Engineer: The site centres on a phenylalanine in a helix of the target, a bacterial alkylhydroperoxidase domain protein of the Avi_7169 family.

The target sequence is: MTGFTQDRLGWTPWLPPLAEEELTEEHHEALVDRARAASPYFLLLARDPAVLHARTKTDNDIFHNADGGLPRAERELAATATSRRNGCVFCASVHARFASHHSKRPEDVQRLLDQGVGAPQDARWQAVVDAAAALASTPSDLGPEHIDALRDAGLDDLAVSDVIHAAAFFNWANRLMLSLGEPVEEATR

The starting minibinder, 63 residues long, is: MESFEELYEKVKKSFSEEVVKVAEMLKNVGVKYISEFGNVTMDELLAMDDEDLEFFFMDFIEH

Predicted starting complex, target first:
Amino acid sequence: MTGFTQDRLGWTPWLPPLAEEELTEEHHEALVDRARAASPYFLLLARDPAVLHARTKTDNDIFHNADGGLPRAERELAATATSRRNGCVFCASVHARFASHHSKRPEDVQRLLDQGVGAPQDARWQAVVDAAAALASTPSDLGPEHIDALRDAGLDDLAVSDVIHAAAFFNWANRLMLSLGEPVEEATR
Amino acid sequence: MESFEELYEKVKKSFSEEVVKVAEMLKNVGVKYISEFGNVTMDELLAMDDEDLEFFFMDFIEH
């Protein structure tokens, strides 16, 4: 079993993805950027292009909205913490790398992967990780004290909302990733 | 880097096949799309180091 890592991983689908030559204009529209056809995960999701299109536009807004309140690094941190909590090794790999890159704090990200959501972090990162982890419980453990900790760490209402949306989106993403295939060690590039 | 074409040739020689596929996509779609998507000017893109370029290009696939 592949452990939590910042290294790039492959992913092996359990249901057949579309072949690239099968893609129609509807599929390419749903991918938004044609380069996503390099991914067996997105080729599998392309079997339902309406859902793929909505998912990809939502992801783009969550992580690339320049008018958002939360910096990119902390949106990635929320996704990483959710993935670590839910056991999605593939999602954790991707979003930990982006969190490390955008934050320039790779050791803090690695500690989250190694020790889990209880790993020590500064007050701001701890507030984000705690909210993401609490939201991931079923039923959710997120309560007003989590919102208060985010505010105390300097997040305005838009940034607090961004933490919650990133974490919530990654509960969906983790379950798709975990249910449609499995991570594998990636061949050297 | 002085132009996107020069950047693209560097990517072909030095980066992974996945990054090359993204660079080819962006070359075909056009420079205007790069500026609008990434909130990045062409001057900023051409000034990126290899790590920043890797993450910029992989953003199109890994999200």

How do they meet?

Analyst: That residue, target Phe98, touches binder Phe55, Asp59 and Glu62 in the fourth helix, plus the terminal His63. The binder's second helix and following loop lie against target Asp33 to Ala35. All structures and outcomes here come from computation, with nothing measured.

Engineer: Is F55W/F60L beneficial, detrimental or neutral?

Analyst: Strongly detrimental, by prediction. Binder Phe55 sits against target Arg97, Phe98 and His101, and binder Phe60 against target Asp33. The candidate has no reliable placement, so either the bulkier tryptophan or the lost ring could be responsible.

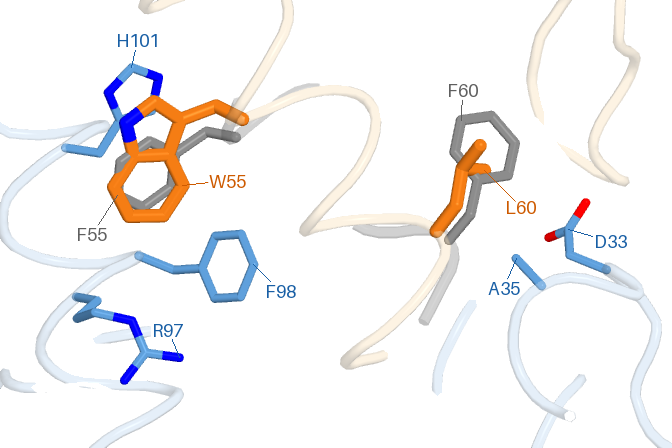
F55W/F60L near target Asp33, Arg97, Phe98 and His101, with old side chains gray, new ones orange and target residues blue. These views use one predicted model apiece and draw its polar contacts as dashes; the text counts only contacts that most of the models share.

Engineer: Does S16Y make a better, worse or equivalent binder?

Analyst: A worse one, as modelled. The loop serine only grazes target Arg8. Tyrosine rests against it, but binder Glu54 loses its salt bridge to that arginine, possibly a poor trade.

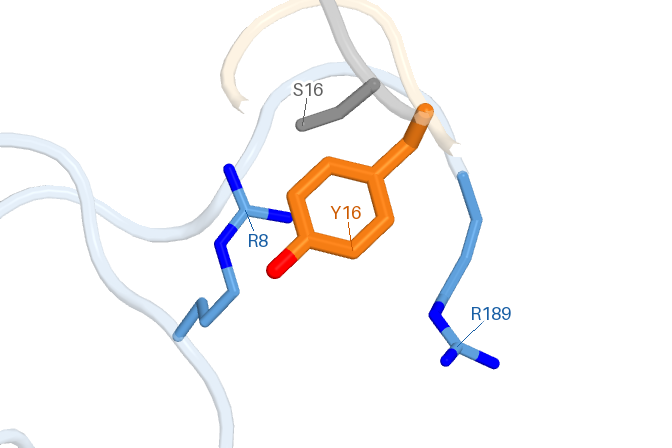
S16Y beside target Arg8 and Arg189.

Engineer: Does M25I/E62F hold the target as well as before?

Analyst: Even better, the prediction says, and it becomes the current lead. In the second helix, methionine's contact with target Ala35 gives way to isoleucine brushing Ala38. Binder position 62 trades target Val94, Phe98 and an Arg97 salt bridge for contact with Arg8. Binder Val29 and Met58 gain packing on target Ala38 and Phe98 respectively, which may outweigh the lost bridges, including binder Glu54's. Neither substitution earns the credit alone.

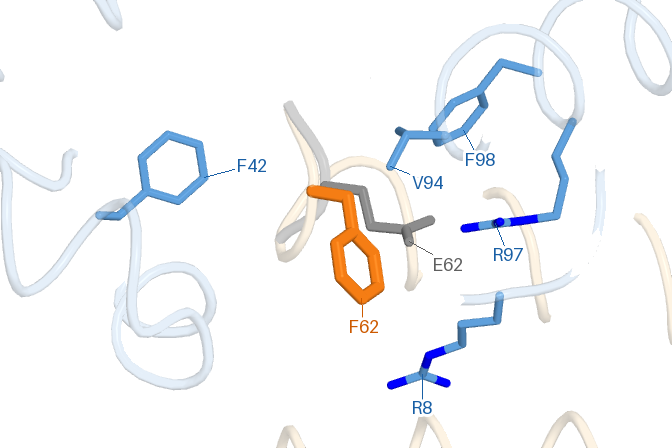
E62F with target Arg8, Val94, Arg97 and Phe98.

Engineer: How would you label F15L/V31L?

Analyst: Predicted to be severely detrimental. Binder Phe15 has no consistent target contact, and binder Val31 just brushes target Arg34, yet no credible pose remains. These loop residues might support the binder's fold; the contacts offer no explanation.

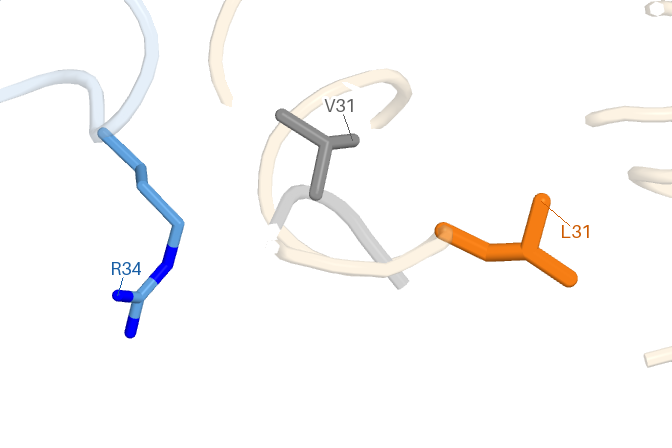
V31L near target Arg34, with the candidate laid onto the earlier pose.

Engineer: How does I25L compare?

Analyst: It is a much worse binder in the model. Leucine lies against target Ala35, Ala37 and Ala38, more than isoleucine reaches, while binder Val29 loses target Ala38. The contacts don't account for so large a drop, but side-chain shape appears to matter here.

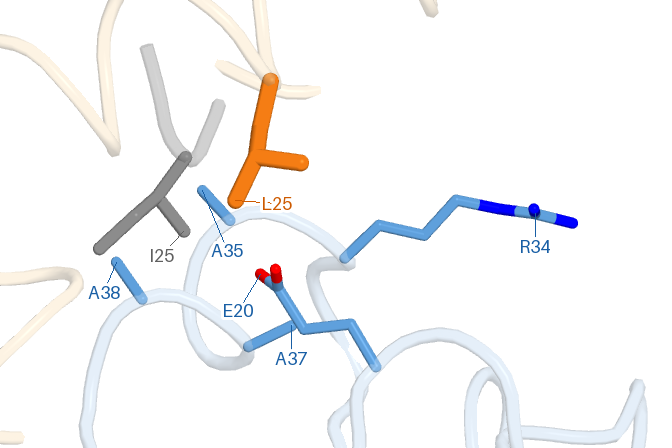
I25L among target Ala35, Ala37 and Ala38, with the old binder laid onto the new pose.

Engineer: Does V31I/F62E keep its grip?

Analyst: No, it is expected to hold less well. Binder Ile31 drifts from target Arg34, and the restored Glu62 leaves target Arg8 for Val94 and the Arg97 salt bridge. The pose moves, and binder Val29, Met58 and Asp59 each lose a packing contact, which may cost more than the new salt bridges return.

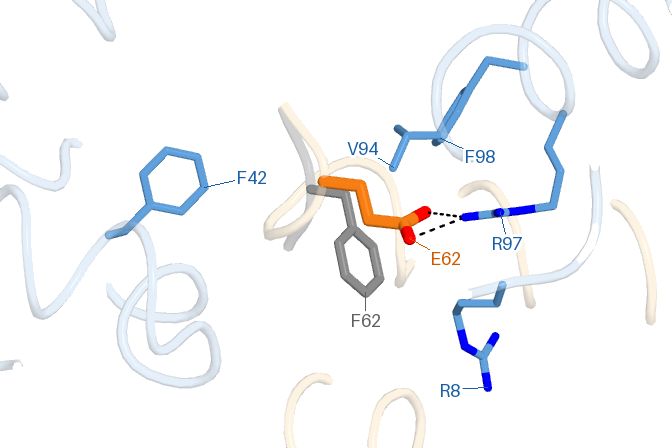
F62E with target Arg8, Val94 and Arg97.

Engineer: Which label fits F60R?

Analyst: Neutral, as computed. Arginine keeps phenylalanine's contact with target Asp33 and adds a salt bridge, while binder Asp59 loses target His64. An exposed charge pair competes with water, which may limit its value. The current lead keeps Phe60.

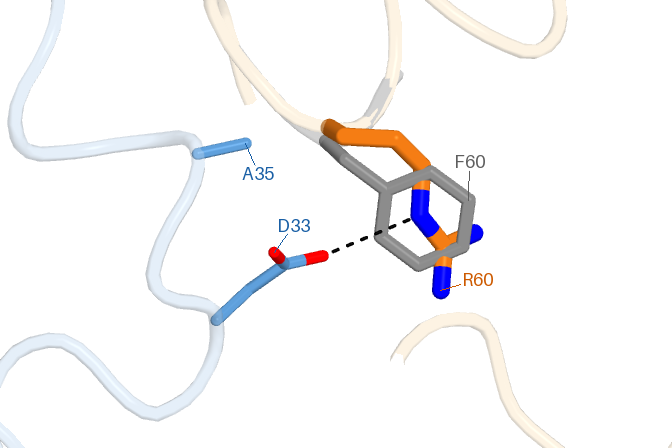
F60R near target Asp33 and Ala35.

Engineer: Is M58V/H63R better, worse or equivalent?

Analyst: Far worse, by prediction, with no dependable pose. Binder Met58 covers target Phe98. Binder His63 hydrogen-bonds to target Asp59 and Glu76 and nestles against Phe63, His95 and Phe98. Valine may be too short, or arginine ill suited to that pocket.

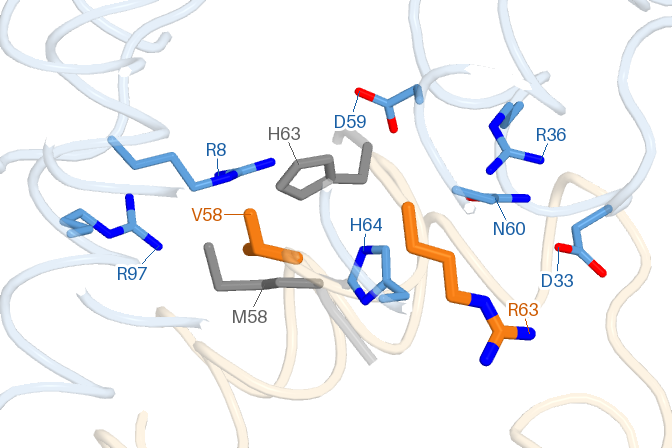
M58V/H63R with target Arg36, Asp59, His64 and Arg97.

Engineer: Does V29K/H63R hold on as well as the current lead?

Analyst: No, its modelled hold is far weaker. Binder Lys29 gives up valine's contact with target Arg34 and hydrogen-bonds to the Ala38 backbone. Binder Arg63 forms a salt bridge with target Asp59, but loses Glu76, His95 and Phe98 and sits near the like charge of Arg36. That suggests one charge pair cannot replace histidine's fit, though the lysine may share the blame.

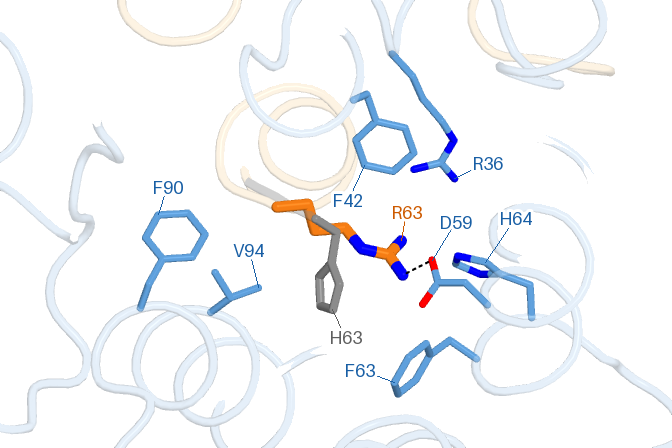
H63R among target Arg36, Asp59 and Phe63, with the old binder laid onto the new pose.

Engineer: Is E36D beneficial, detrimental or neutral?

Analyst: Detrimental, in the prediction. The loop glutamate skims target Asp33 and Arg34. Aspartate rests on Arg34, and its backbone hydrogen-bonds with those of target Arg34 and Ala35. These gains don't explain the decline; perhaps the shorter side chain holds its charge awkwardly near target Asp33.

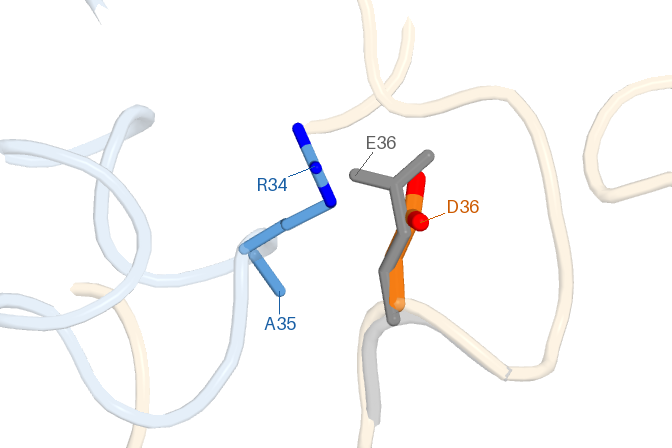
E36D beside target Arg34 and Ala35, with the old binder laid onto the new pose.

Engineer: How do you rate D52E/F62L?

Analyst: As a far worse binder, computationally. In the fourth helix, binder Asp52 lightly touches target His101, and binder Phe62 meets target Arg8. Both substitutions are conservative, yet the candidate finds no convincing pose, leaving the cause unclear.

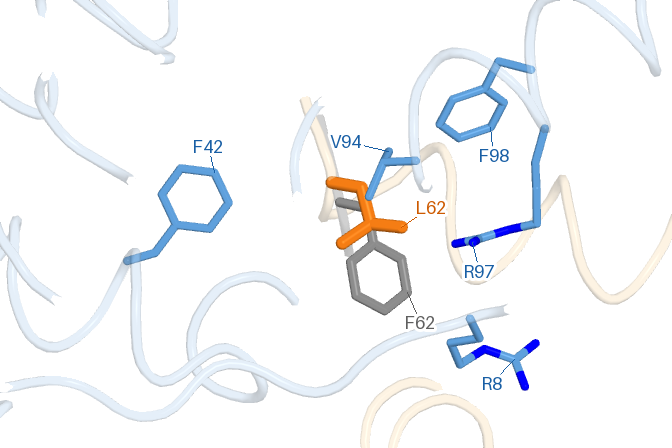
F62L with target Arg8, Val94 and Phe98.

Engineer: Does F62E/H63R keep hold of the target?

Analyst: Much less well, the model says. The binder shifts, its Glu62 has no lasting contact, and its Arg63 retains only a backbone hydrogen bond to target Arg55. Binder Met58 also leaves target Phe98. Every candidate so far with Arg63 falls sharply, which implicates it, although it always comes with another substitution.

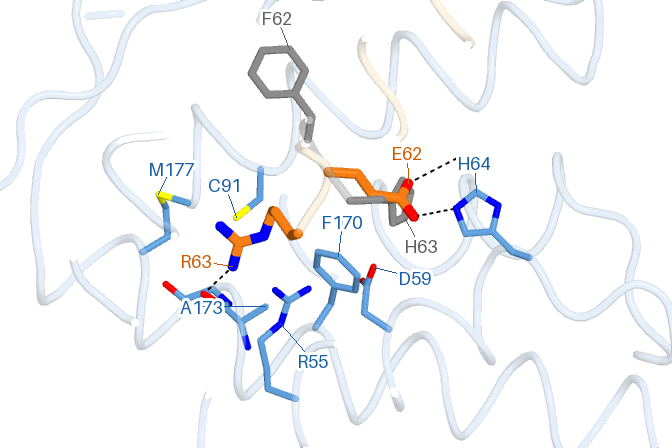
F62E/H63R with target Arg55, Asp59 and His64.

Engineer: What label does L26F/I61V get?

Analyst: Neutral, by prediction, so it is not carried forward. Binder Phe26 keeps leucine's contact with target Ala35 and reaches Asp33. Binder Val61 replaces isoleucine's glancing contacts with a backbone hydrogen bond to target Ser39. In the altered pose, binder Lys21 and Ile25 gain packing while Val29 loses some, apparently an even exchange.

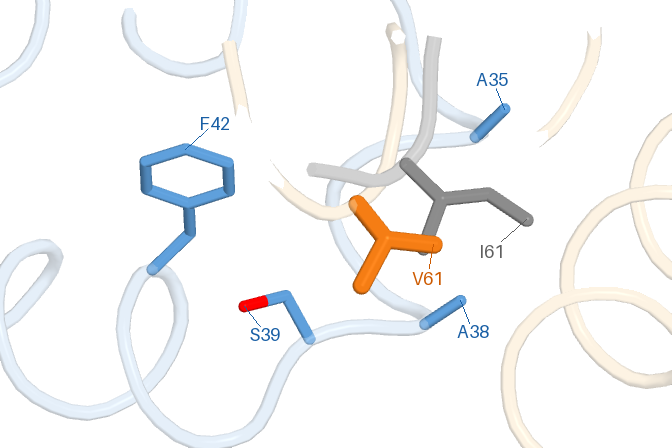
I61V near target Ala35, Ala38, Ser39 and Phe42.

Engineer: Is S16N/E36S a better binder, a worse one or equivalent?

Analyst: Better, as modelled, and it is now the current lead. Binder Asn16 reaches target Arg8, which serine was not steadily touching. Binder Ser36 hydrogen-bonds to target Asp33, plausibly suiting that acid better than glutamate does. The binder resettles, with its Lys21 on target Ala38 and its Ile25 on target Ala35 and Ala37. The two substitutions' shares can't be separated.

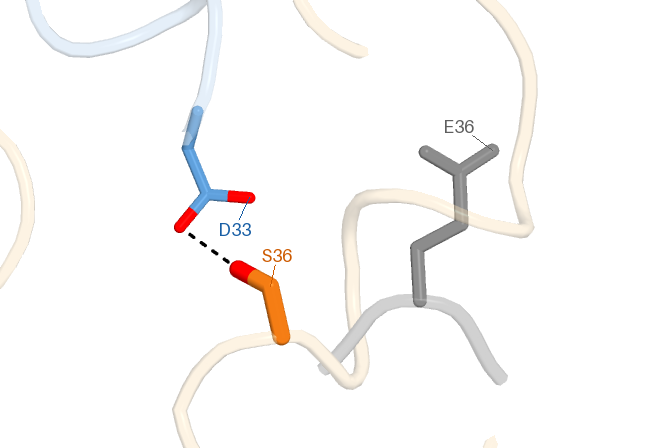
E36S beside target Asp33, with the old binder laid onto the new pose.

Engineer: Does F62S hold on as well?

Analyst: Yes, about as well, the prediction says. In the current lead, binder Phe62 now lies against target Phe90, Val94 and Phe98. Serine keeps Phe98 and makes a backbone hydrogen bond to target His95. Binder Phe60 and Ile61 gain contacts with target Arg36, perhaps compensating. The ring seems dispensable in this pose, though the current lead retains it.

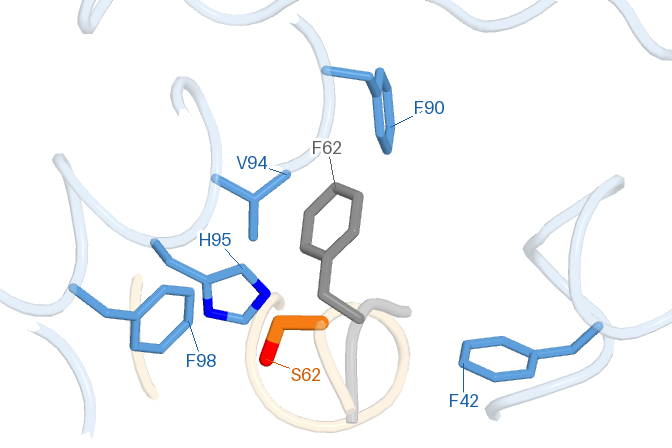
F62S with target Phe90, Val94, His95 and Phe98.

Engineer: Which label goes to S35R?

Analyst: Beneficial, as computed, so it is kept. The loop serine has no stable target contact. Arginine forms a salt bridge with target Glu29, lies along Val32 and hydrogen-bonds to its backbone, and adds a backbone hydrogen bond to Asp33. Binder Ser36 and Phe37 also gain hydrogen bonds, to target Arg36 and Asn60 respectively. A long, positive side chain likely helps fasten this loop to the acidic patch.

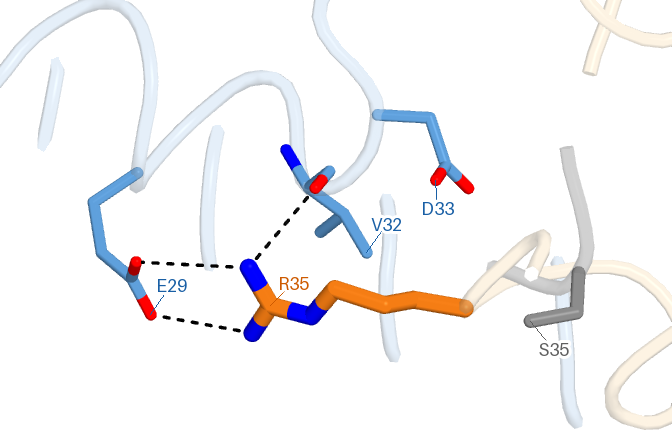
S35R with target Glu29, Val32 and Asp33, with the old binder laid onto the new pose.

Engineer: Which design is best overall?

Analyst: That candidate, carrying S16N/M25I/S35R/E36S/E62F. It is predicted to bind far better than the start, with a confidently modelled interface.

Its sequence is: MESFEELYEKVKKSFNEEVVKVAEILKNVGVKYIRSFGNVTMDELLAMDDEDLEFFFMDFIFH

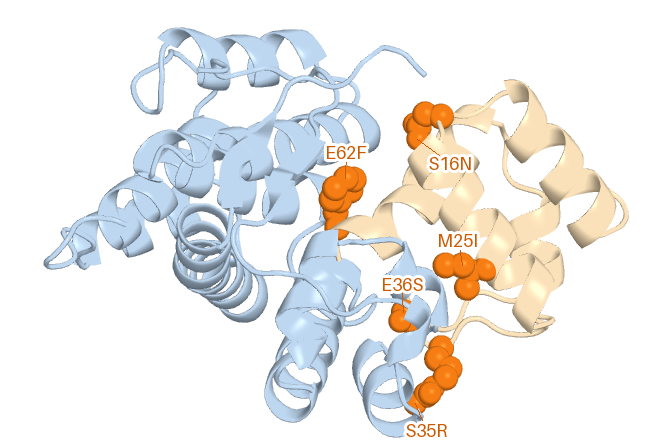
The final complex, with the target pale blue, the binder pale orange and side chains that differ from the start as orange spheres.

Engineer: So what does this target want from a binder?

Analyst: The predictions favor nonpolar cover for target Phe98, supplied by binder Phe55 and Met58, with binder His63 fitted between the target's acids and aromatic rings. Acidic binder side chains flank them, Asp59 pairing with target Arg72, and Glu51 and Asp52 with target His101.

Along the target's stretch from Glu29 to Ala38, they favor binder Ile25 over the alanines, a long cation at binder position 35, and a small hydrogen-bonding residue at 36, the last seen only alongside Asn16. Binder position 60 tolerates arginine, and 62 tolerates serine in the later pose.

They disfavor binder Tyr16, Leu25, Asp36 and probably Arg63, and they warn that neither a conservative substitution nor an added contact guarantees a better fit.